# Tuning a minibinder against a DUF6950 domain-containing protein

The target is a DUF6950 domain-containing protein from Alphaproteobacteria.

Target sequence: MTPLERRHAAIEATMARYRGRPFAWGRVDCAKMAAFHLKKLGFPISISKAGSYSSAIGAKRAIGRMGYDNLTDLLDGLGLTRIPYSRLMLGDIVLAEGHGGVDALGIYASNGHVLGFHEDMLDHGLVTVDLTPVAAWSVL

Starting binder: MSRRFFKEVKRDLKKRGKKNPELADEFVEVFNIILKKIKKAKSKDELEDAKFILKMTADMLKELVRSL

This is the structural model for those sequences.
């Protein structure tokens, strides 16, 4: 598969898996969605050390169990390359400040559109959201 | 998707193909895959997902052409 085909296959699989699935910490959340997406792109993500969690605080502790202080350090540790917003392409990872002290991950589509979970639409599953990224990573 | 949409995609593919024919061929392959998924979609959700990705792919191509 070409890099462009890999990006499209990953985002299609992610949309198919997460659209319409209500948000639930530890089952259907932005970290689980991003991990699934990155696995489809061939990143060797082992989440077994994260353990189970069912809350925002639990999610933060799970990141700590993986050996990282925060989501930014985790993404850097996976070997993803930081990029400026202007270089985002379909399937890249974006991070925005989340509510409750846990940052939110999204998957960039195009033209400012991001796939993610919206706090007012958690029952709708993965949707298109507007967010202001504080960080972005290329998945190449 | 309108006739104008596809006309613009074809135009953008020609422009990108002059500068980077290998990348233009990648876009053609992806567009063919997406169009096949639209034709074969078995549910409204599958159809809407395929249409969304088609639009996002066309927008990405347009952005790359504009950066030439």
């Amino acid at each position: 598969m070409t890099p462009l085909e890999r990006r499209h296959a990953a985002i299609e699989a992610t949309m198919a898996r997460y659209r319409g699935r209500p948000f639930a910490w530890g089952r259907v959340d932005c970290a689980k969605m991003a991990a699934f997406h990155l696995k489809k792109l061939g990143f060797p993500i082992s989440i077994s050390k994260a353990g189970s969690y069912s809350s925002a605080i639990g999610a933060k502790r799970a990141i700590g169990r993986m050996g990282y202080d925060n989501l930014t350090d985790l993404l850097d540790g996976l070997g993803l390359t930081r990029i400026p917003y202007s270089r985002l392409m379909l399937g890249d990872i974006v991070l925005a400040e989340g509510h409750g002290g846990v940052d939110a991950l999204g998957i960039y589509a195009s033209n400012g559109h991001v796939l993610g979970f919206h706090e007012d639409m958690l029952d709708h599953g993965l949707v298109t959201v507007d967010l202001t990224p504080v960080a972005a990573w290329s998945v190449l | 998707m309108s006739r104008r949409f596809f006309k613009e995609v074809k135009r953008d593919l020609k422009k990108r193909g002059k500068k980077n024919p290998e990348l233009a061929d990648e876009f053609v392959e992806v567009f063919n895959i997406i169009l096949k998924k639209i034709k074969k979609a078995k549910s409204k959700d599958e159809l809407e997902d395929a249409k969304f990705i088609l639009k996002m792919t066309a927008d990405m191509l347009k952005e790359l052409v504009r950066s030439l």

All structures here are computed, so read every effect on binding as a prediction rather than a measurement.

## Polar contacts on binder helices 2 and 3

Round 1 combines Glu26Lys and Ile34Tyr in helix 2, and predicted affinity decreases. In the starting design, Glu26 hydrogen-bonds to target Thr2 and rests against Thr2 and Leu4, while Ile34 only grazes target His8. The variant cannot be placed reliably on the target, and either the charge reversal or the bulky new ring could be responsible. The starting design remains the template, the best design so far and the basis for the next round.

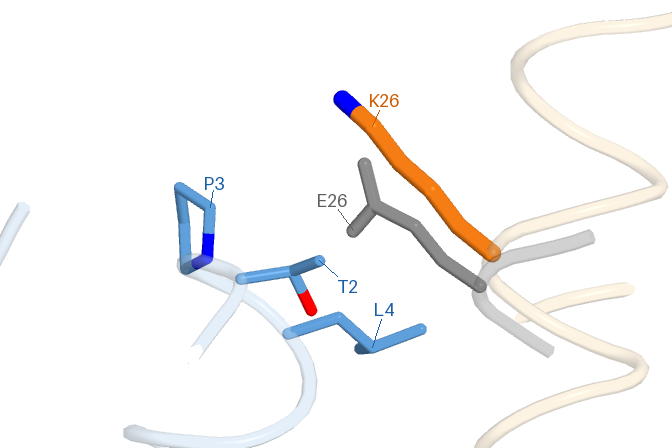
Glu26Lys beside target Thr2, Pro3 and Leu4, with the old side chain gray, the new one orange and target residues blue. Throughout, dashed lines are the polar contacts of just the one model drawn; a bond that most other predictions lack is treated as absent in the text.

Round 2 makes Met60Gln in helix 3, and predicted affinity increases. Methionine lies against target Leu4, Met89 and Leu90. Glutamine gives up Leu4, keeps the other contacts and adds a hydrogen bond to the Leu90 backbone, so its amide probably satisfies a polar group in an otherwise greasy patch. Binder Met56 also reaches target Ile11, and binder Glu63 gains a hydrogen bond to target Tyr108. Gln60 is carried forward.

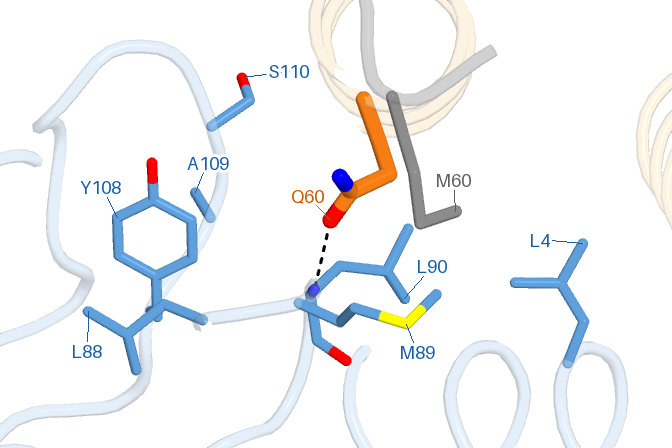
Met60Gln among target Leu4, Met89, Leu90 and Tyr108.

Round 3 pairs Asn20Asp with Asp59Glu, giving higher predicted affinity. Binder position 20 sits in a loop and has no lasting target contact in either form. On helix 3, Asp59 only brushes target Ser110 and Asn111, whereas Glu59, one methylene longer, hydrogen-bonds to Ser110.

Elsewhere, binder Asp45 gains a salt bridge to target Arg19, and the backbone of binder Met56 bonds to Ser110, while some packing on target Ile11 and Leu90 is lost. The extra reach at 59 is a plausible cause, but neither substitution is tested alone. Both join the template.

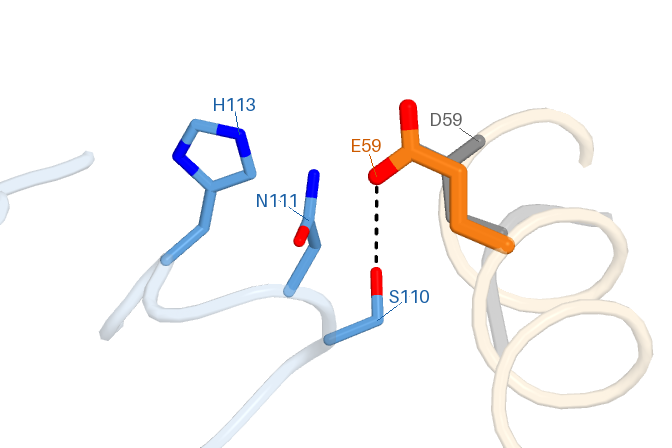
Asp59Glu near target Ser110, Asn111 and His113.

With Glu26Gln in round 4, predicted affinity increases. Both side chains sit against target Thr2 and Leu4 and hydrogen-bond to the Leu4 backbone, and the only gain is contact between binder Glu29 and target Glu5. The contacts explain little, though removing a negative charge near Glu5 while keeping the shape may help. Gln26 stays.

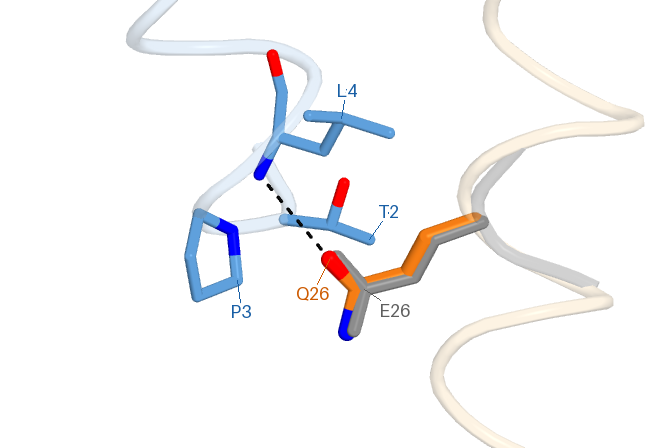
Glu26Gln alongside target Thr2, Pro3 and Leu4.

## The target's N-terminal helix and the Leu90 loop

Round 5 tries Glu29Asp on helix 2, and predicted affinity is essentially unchanged. The shorter side chain stops touching target Glu5 but still holds a negative charge close to it, so any repulsion presumably remains. The template keeps Glu29.

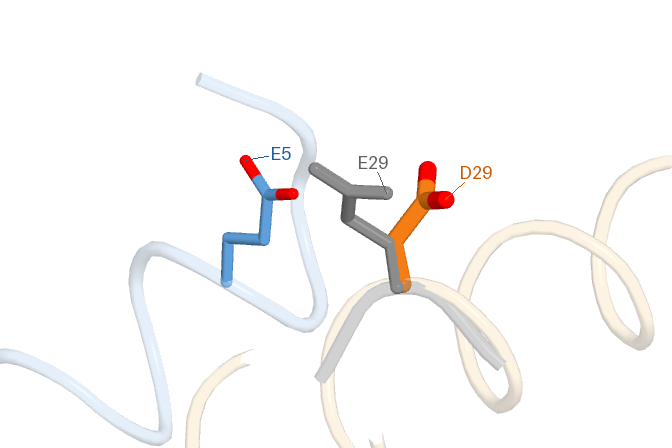
Glu29Asp opposite target Glu5.

In round 6, Val30Lys makes predicted affinity far lower. Val30, on helix 2, nestles among target Leu4, Glu5 and His8, and the lysine variant has no dependable binding mode. A long, charged side chain probably cannot fit where the compact valine sits, even with an acidic neighbor available. Val30 is retained.

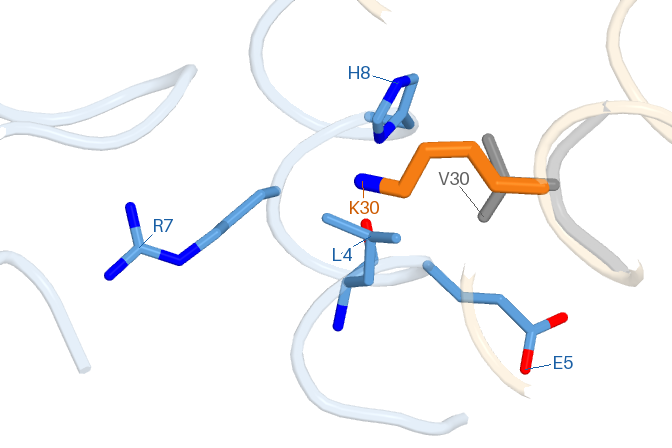
Val30Lys laid onto the earlier design's pose, with target Leu4, Glu5, Arg7 and His8.

Round 7 tests Gln60Val, and predicted affinity decreases sharply. Gln60 touches target Met89 and hydrogen-bonds to the Leu90 backbone, while the variant's placement is too uncertain to read contacts from. Valine has neither glutamine's amide nor the reach that glutamine and methionine share, which may be why it is tolerated so poorly. The template is unchanged.

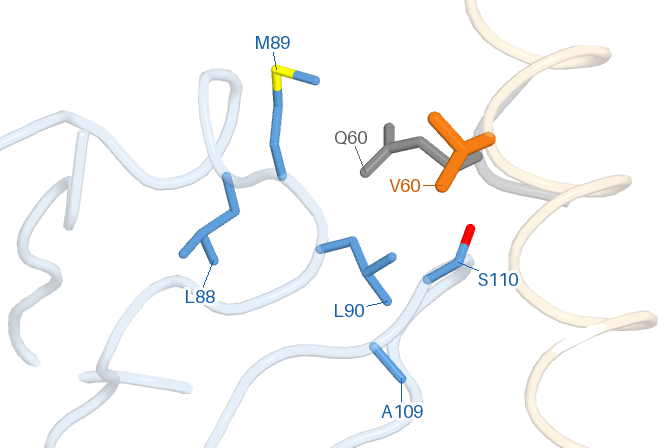
Gln60Val near target Leu88, Met89 and Leu90.

Round 8 introduces Ile53Ser on helix 3, and predicted affinity is lower. Isoleucine presses against target Glu12 and Met15, whereas serine only skims those residues and His8. Binder Asp45 and Asp49 also lose packing around target Met15 and Arg19, although contacts with target Ile11 and Leu90 return. Serine probably leaves this space underfilled, and it is not adopted.

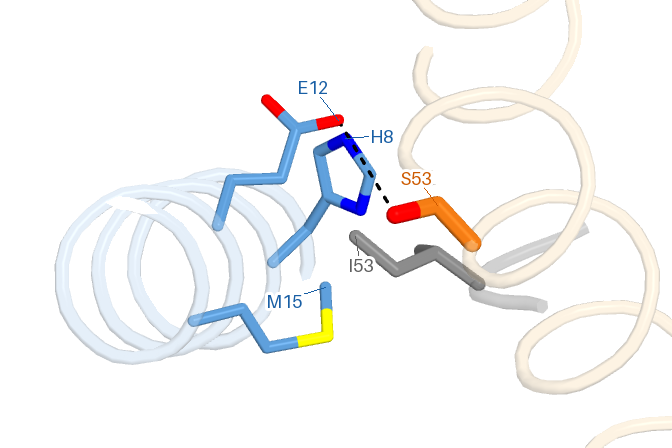
Ile53Ser facing target His8, Glu12 and Met15.

Gln26Ile and Glu46Gln come together in round 9, and predicted affinity is much lower. Glu46, on helix 3, has no persistent target contact, while Gln26 hydrogen-bonds to the backbone of target Leu4. An isoleucine side chain cannot make that bond, so it is the likelier suspect, but the paired change and the lack of a trustworthy complex leave this open. Neither substitution is kept.

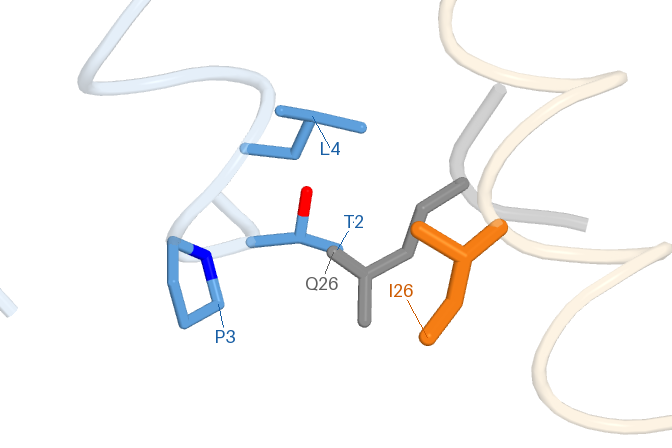
Gln26Ile next to target Thr2, Pro3 and Leu4.

Round 10 reverses a charge with Glu29Arg, and predicted affinity increases. Arginine leans on target Glu5 as glutamate did, without putting like charges together. No salt bridge to Glu5 appears in this model, so relief of repulsion is the simplest reading, and it fits the neutral result with aspartate. Binder Lys37 also picks up target His8, while binder Asp49 loses packing on target Arg19. Arg29 enters the template.

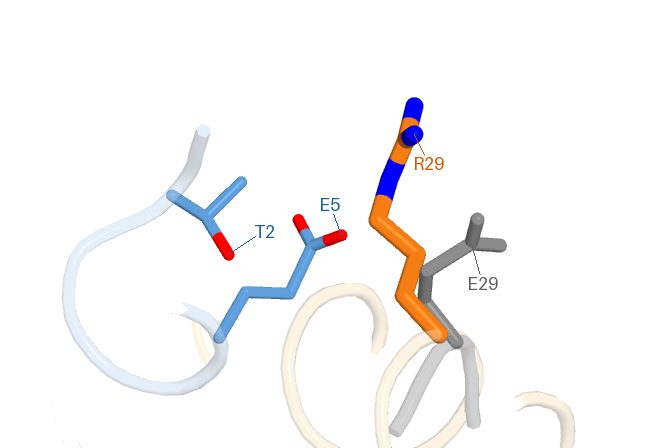
Glu29Arg with target Thr2 and Glu5.

Round 11 makes Ile53Thr, and predicted affinity is higher. In this template isoleucine contacts target Ile11, Glu12 and Met15, and threonine settles against His8 instead. Hydrogen bonds from binder Glu59 to target Ser110 and from binder Glu63 to target Tyr108 reappear, while binder Lys37 loses its His8 contact and binder Met56 its packing on Ser110.

Why would threonine help when serine hurt? It keeps isoleucine's beta branch in a smaller side chain, which may let helix 3 seat better while still filling the space. Thr53 is carried forward.

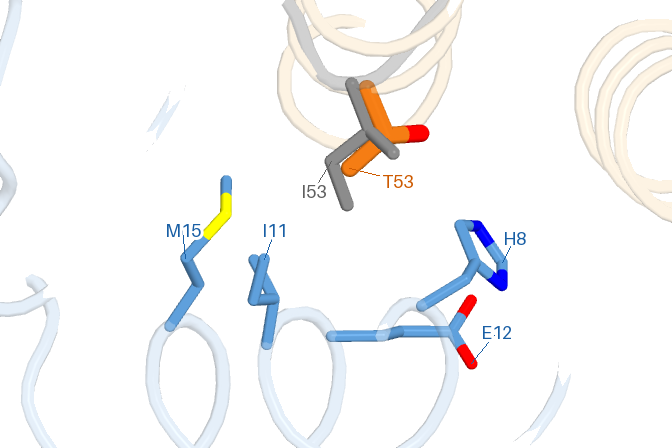
Ile53Thr among target His8, Ile11, Glu12 and Met15.

## Around target Leu90, Glu12 and Arg19

With Gln60His in round 12, predicted affinity decreases. Histidine reproduces glutamine's contacts with target Met89 and Leu90, including the backbone hydrogen bond, so the local contacts do not explain the result. Binder Thr53 does lose touch with target His8, which may mean the rigid ring nudges the helix. Gln60 remains.

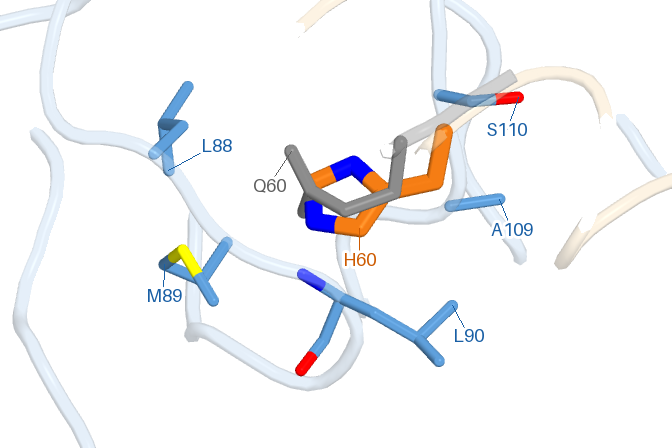
Gln60His beside target Met89, Leu90, Ala109 and Ser110.

Round 13 tries Lys37Asn on helix 2, and predicted affinity holds about level. Lysine lies along target Glu12 and forms a salt bridge with it, and asparagine replaces this with a hydrogen bond. A neutral donor apparently serves about as well as a positive charge here. With nothing gained, the template keeps Lys37.

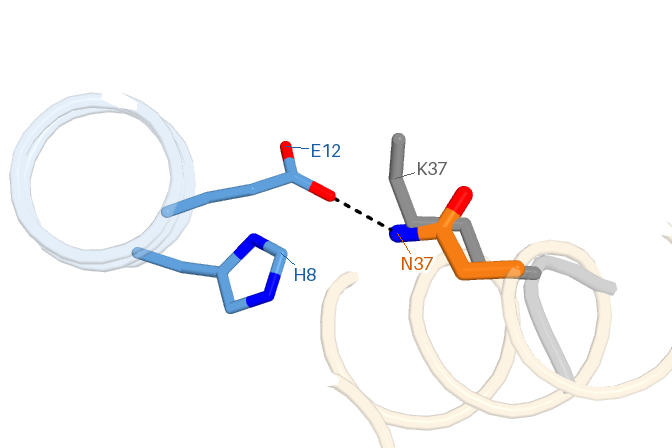
Lys37Asn near target His8 and Glu12.

In round 14, Met56Ile on helix 3 leaves predicted affinity about the same. Methionine touches target Ile11, Leu90 and Ala109. Isoleucine keeps Ile11 and Ala109, and binder Glu59 gains packing against target Ser110. This hydrophobic spot seems to accept either shape, and Met56 stays.

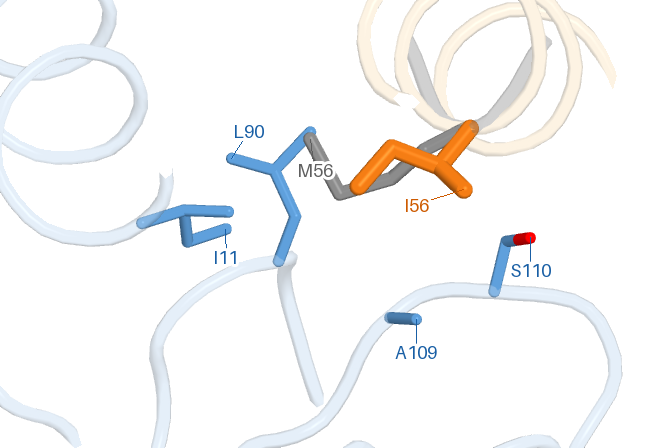
Met56Ile among target Ile11, Leu90, Ala109 and Ser110.

Round 15 combines Arg29Lys with Asp49Trp, and predicted affinity decreases steeply. Lys29 preserves both the positive charge and the contact with target Glu5. On helix 3, Asp49 touches target Met15 and forms a salt bridge with Arg19, whereas tryptophan lies against both but cannot pair with the charge. Trading that salt bridge for bulk is the more likely cause, though the substitutions are not separated. Both are discarded.

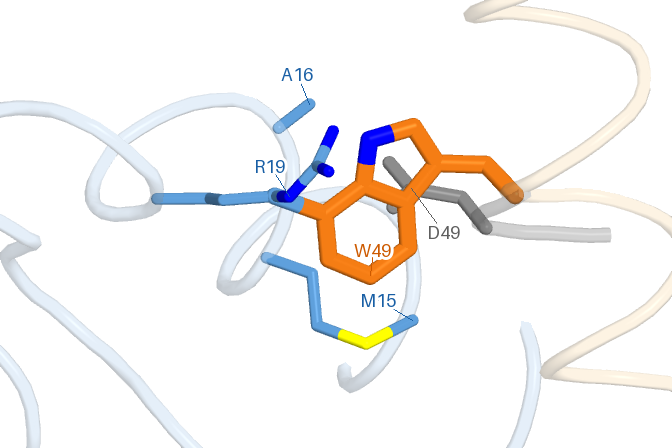
Asp49Trp facing target Met15, Ala16 and Arg19.

Lys37Phe in round 16 gives lower predicted affinity. The ring contacts target His8 and Glu12, but the Glu12 salt bridge is gone, as is the hydrogen bond from binder Glu63 to target Tyr108. Taken with the asparagine result, this suggests that Glu12 prefers a polar partner to added nonpolar surface. The template still carries Lys37.

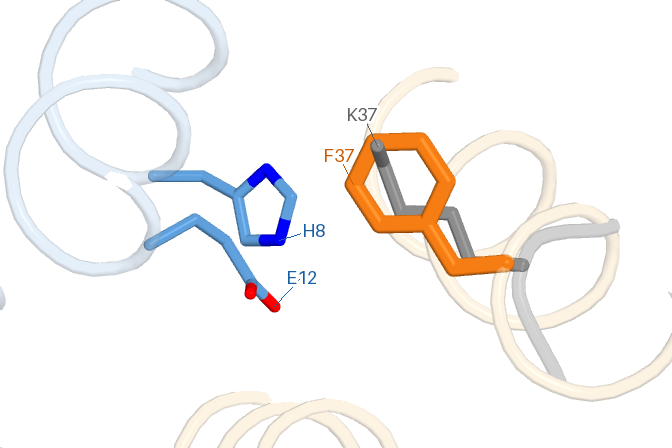
Lys37Phe alongside target His8 and Glu12.

## The patch around target Leu4

Round 17 makes Val30Ile, and predicted affinity is far lower. Isoleucine touches the same target residues as valine (Leu4, Glu5 and His8), and binder Arg29 exchanges its packing on Glu5 for a salt bridge. Those contacts do not account for so large a loss. Since lysine also fares badly, the site may have no room for even one more carbon. Val30 stays.

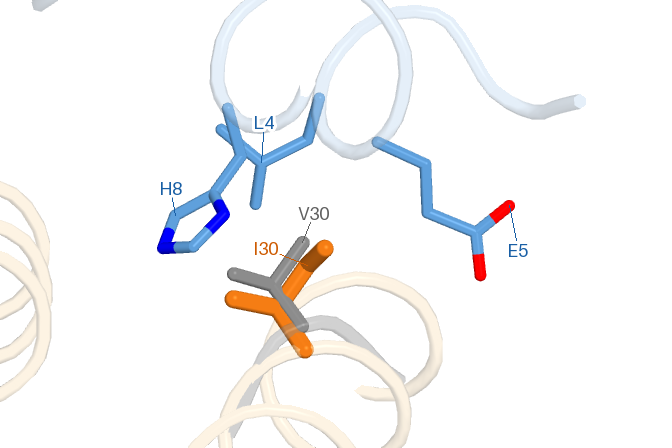
Val30Ile among target Leu4, Glu5 and His8.

Round 18 tests Phe27Ser on helix 2, and predicted affinity decreases greatly. The phenylalanine ring rests on target Leu4, and with serine the model finds no convincing arrangement of the complex. Losing hydrophobic cover for Leu4 is a likely reason, though the ring may also support the binder's own fold. Phe27 is retained.

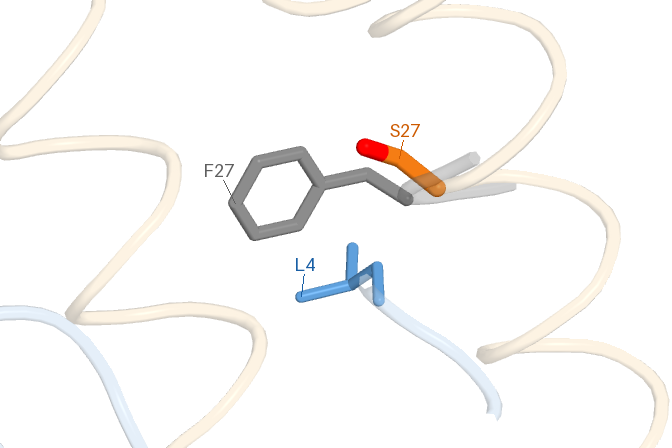
Phe27Ser next to target Leu4.

## The whole interface

The best design is the template from round 11, carrying Asn20Asp, Glu26Gln, Glu29Arg, Ile53Thr, Asp59Glu and Met60Gln. Its predicted affinity is far higher than the starting design's, and its interface is modeled with confidence.

Final binder: MSRRFFKEVKRDLKKRGKKDPELADQFVRVFNIILKKIKKAKSKDELEDAKFTLKMTAEQLKELVRSL

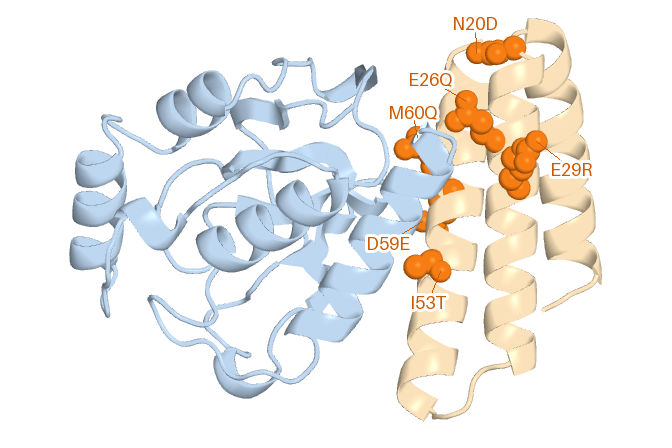
The final complex, with the target pale blue, the binder pale orange and side chains that differ from the start as orange spheres.

On binder helix 2, the predictions favor a closely fitted hydrophobic pair, with Phe27 on target Leu4 and Val30 among target Leu4, Glu5 and His8. Around that pair they favor a neutral amide at 26 for the Leu4 backbone, arginine over an acid at 29 opposite Glu5, and a hydrogen-bond donor such as lysine or asparagine at 37 for target Glu12.

On helix 3, they favor threonine at 53, accept methionine or isoleucine at 56, and prefer glutamine at 60 to reach the backbone of target Leu90. Binder Phe52 covers target Met15, Ala109 and Leu115, although it is never varied. Acidic residues flank this stretch in the best model: Asp45 and Asp49 pair with target Arg19, while Glu59 and Glu63 supply hydrogen bonds to target Tyr108, Ser110 and Asn111.

The predictions argue against larger side chains at 30, serine at 27 or 53, valine or histidine at 60, and phenylalanine at 37. Lysine or isoleucine at 26, tyrosine at 34 and tryptophan at 49 are also suspect, though each is seen only alongside another substitution. Overall, they favor keeping the hydrophobic center snug and giving the target's charges and exposed backbone suitable polar partners.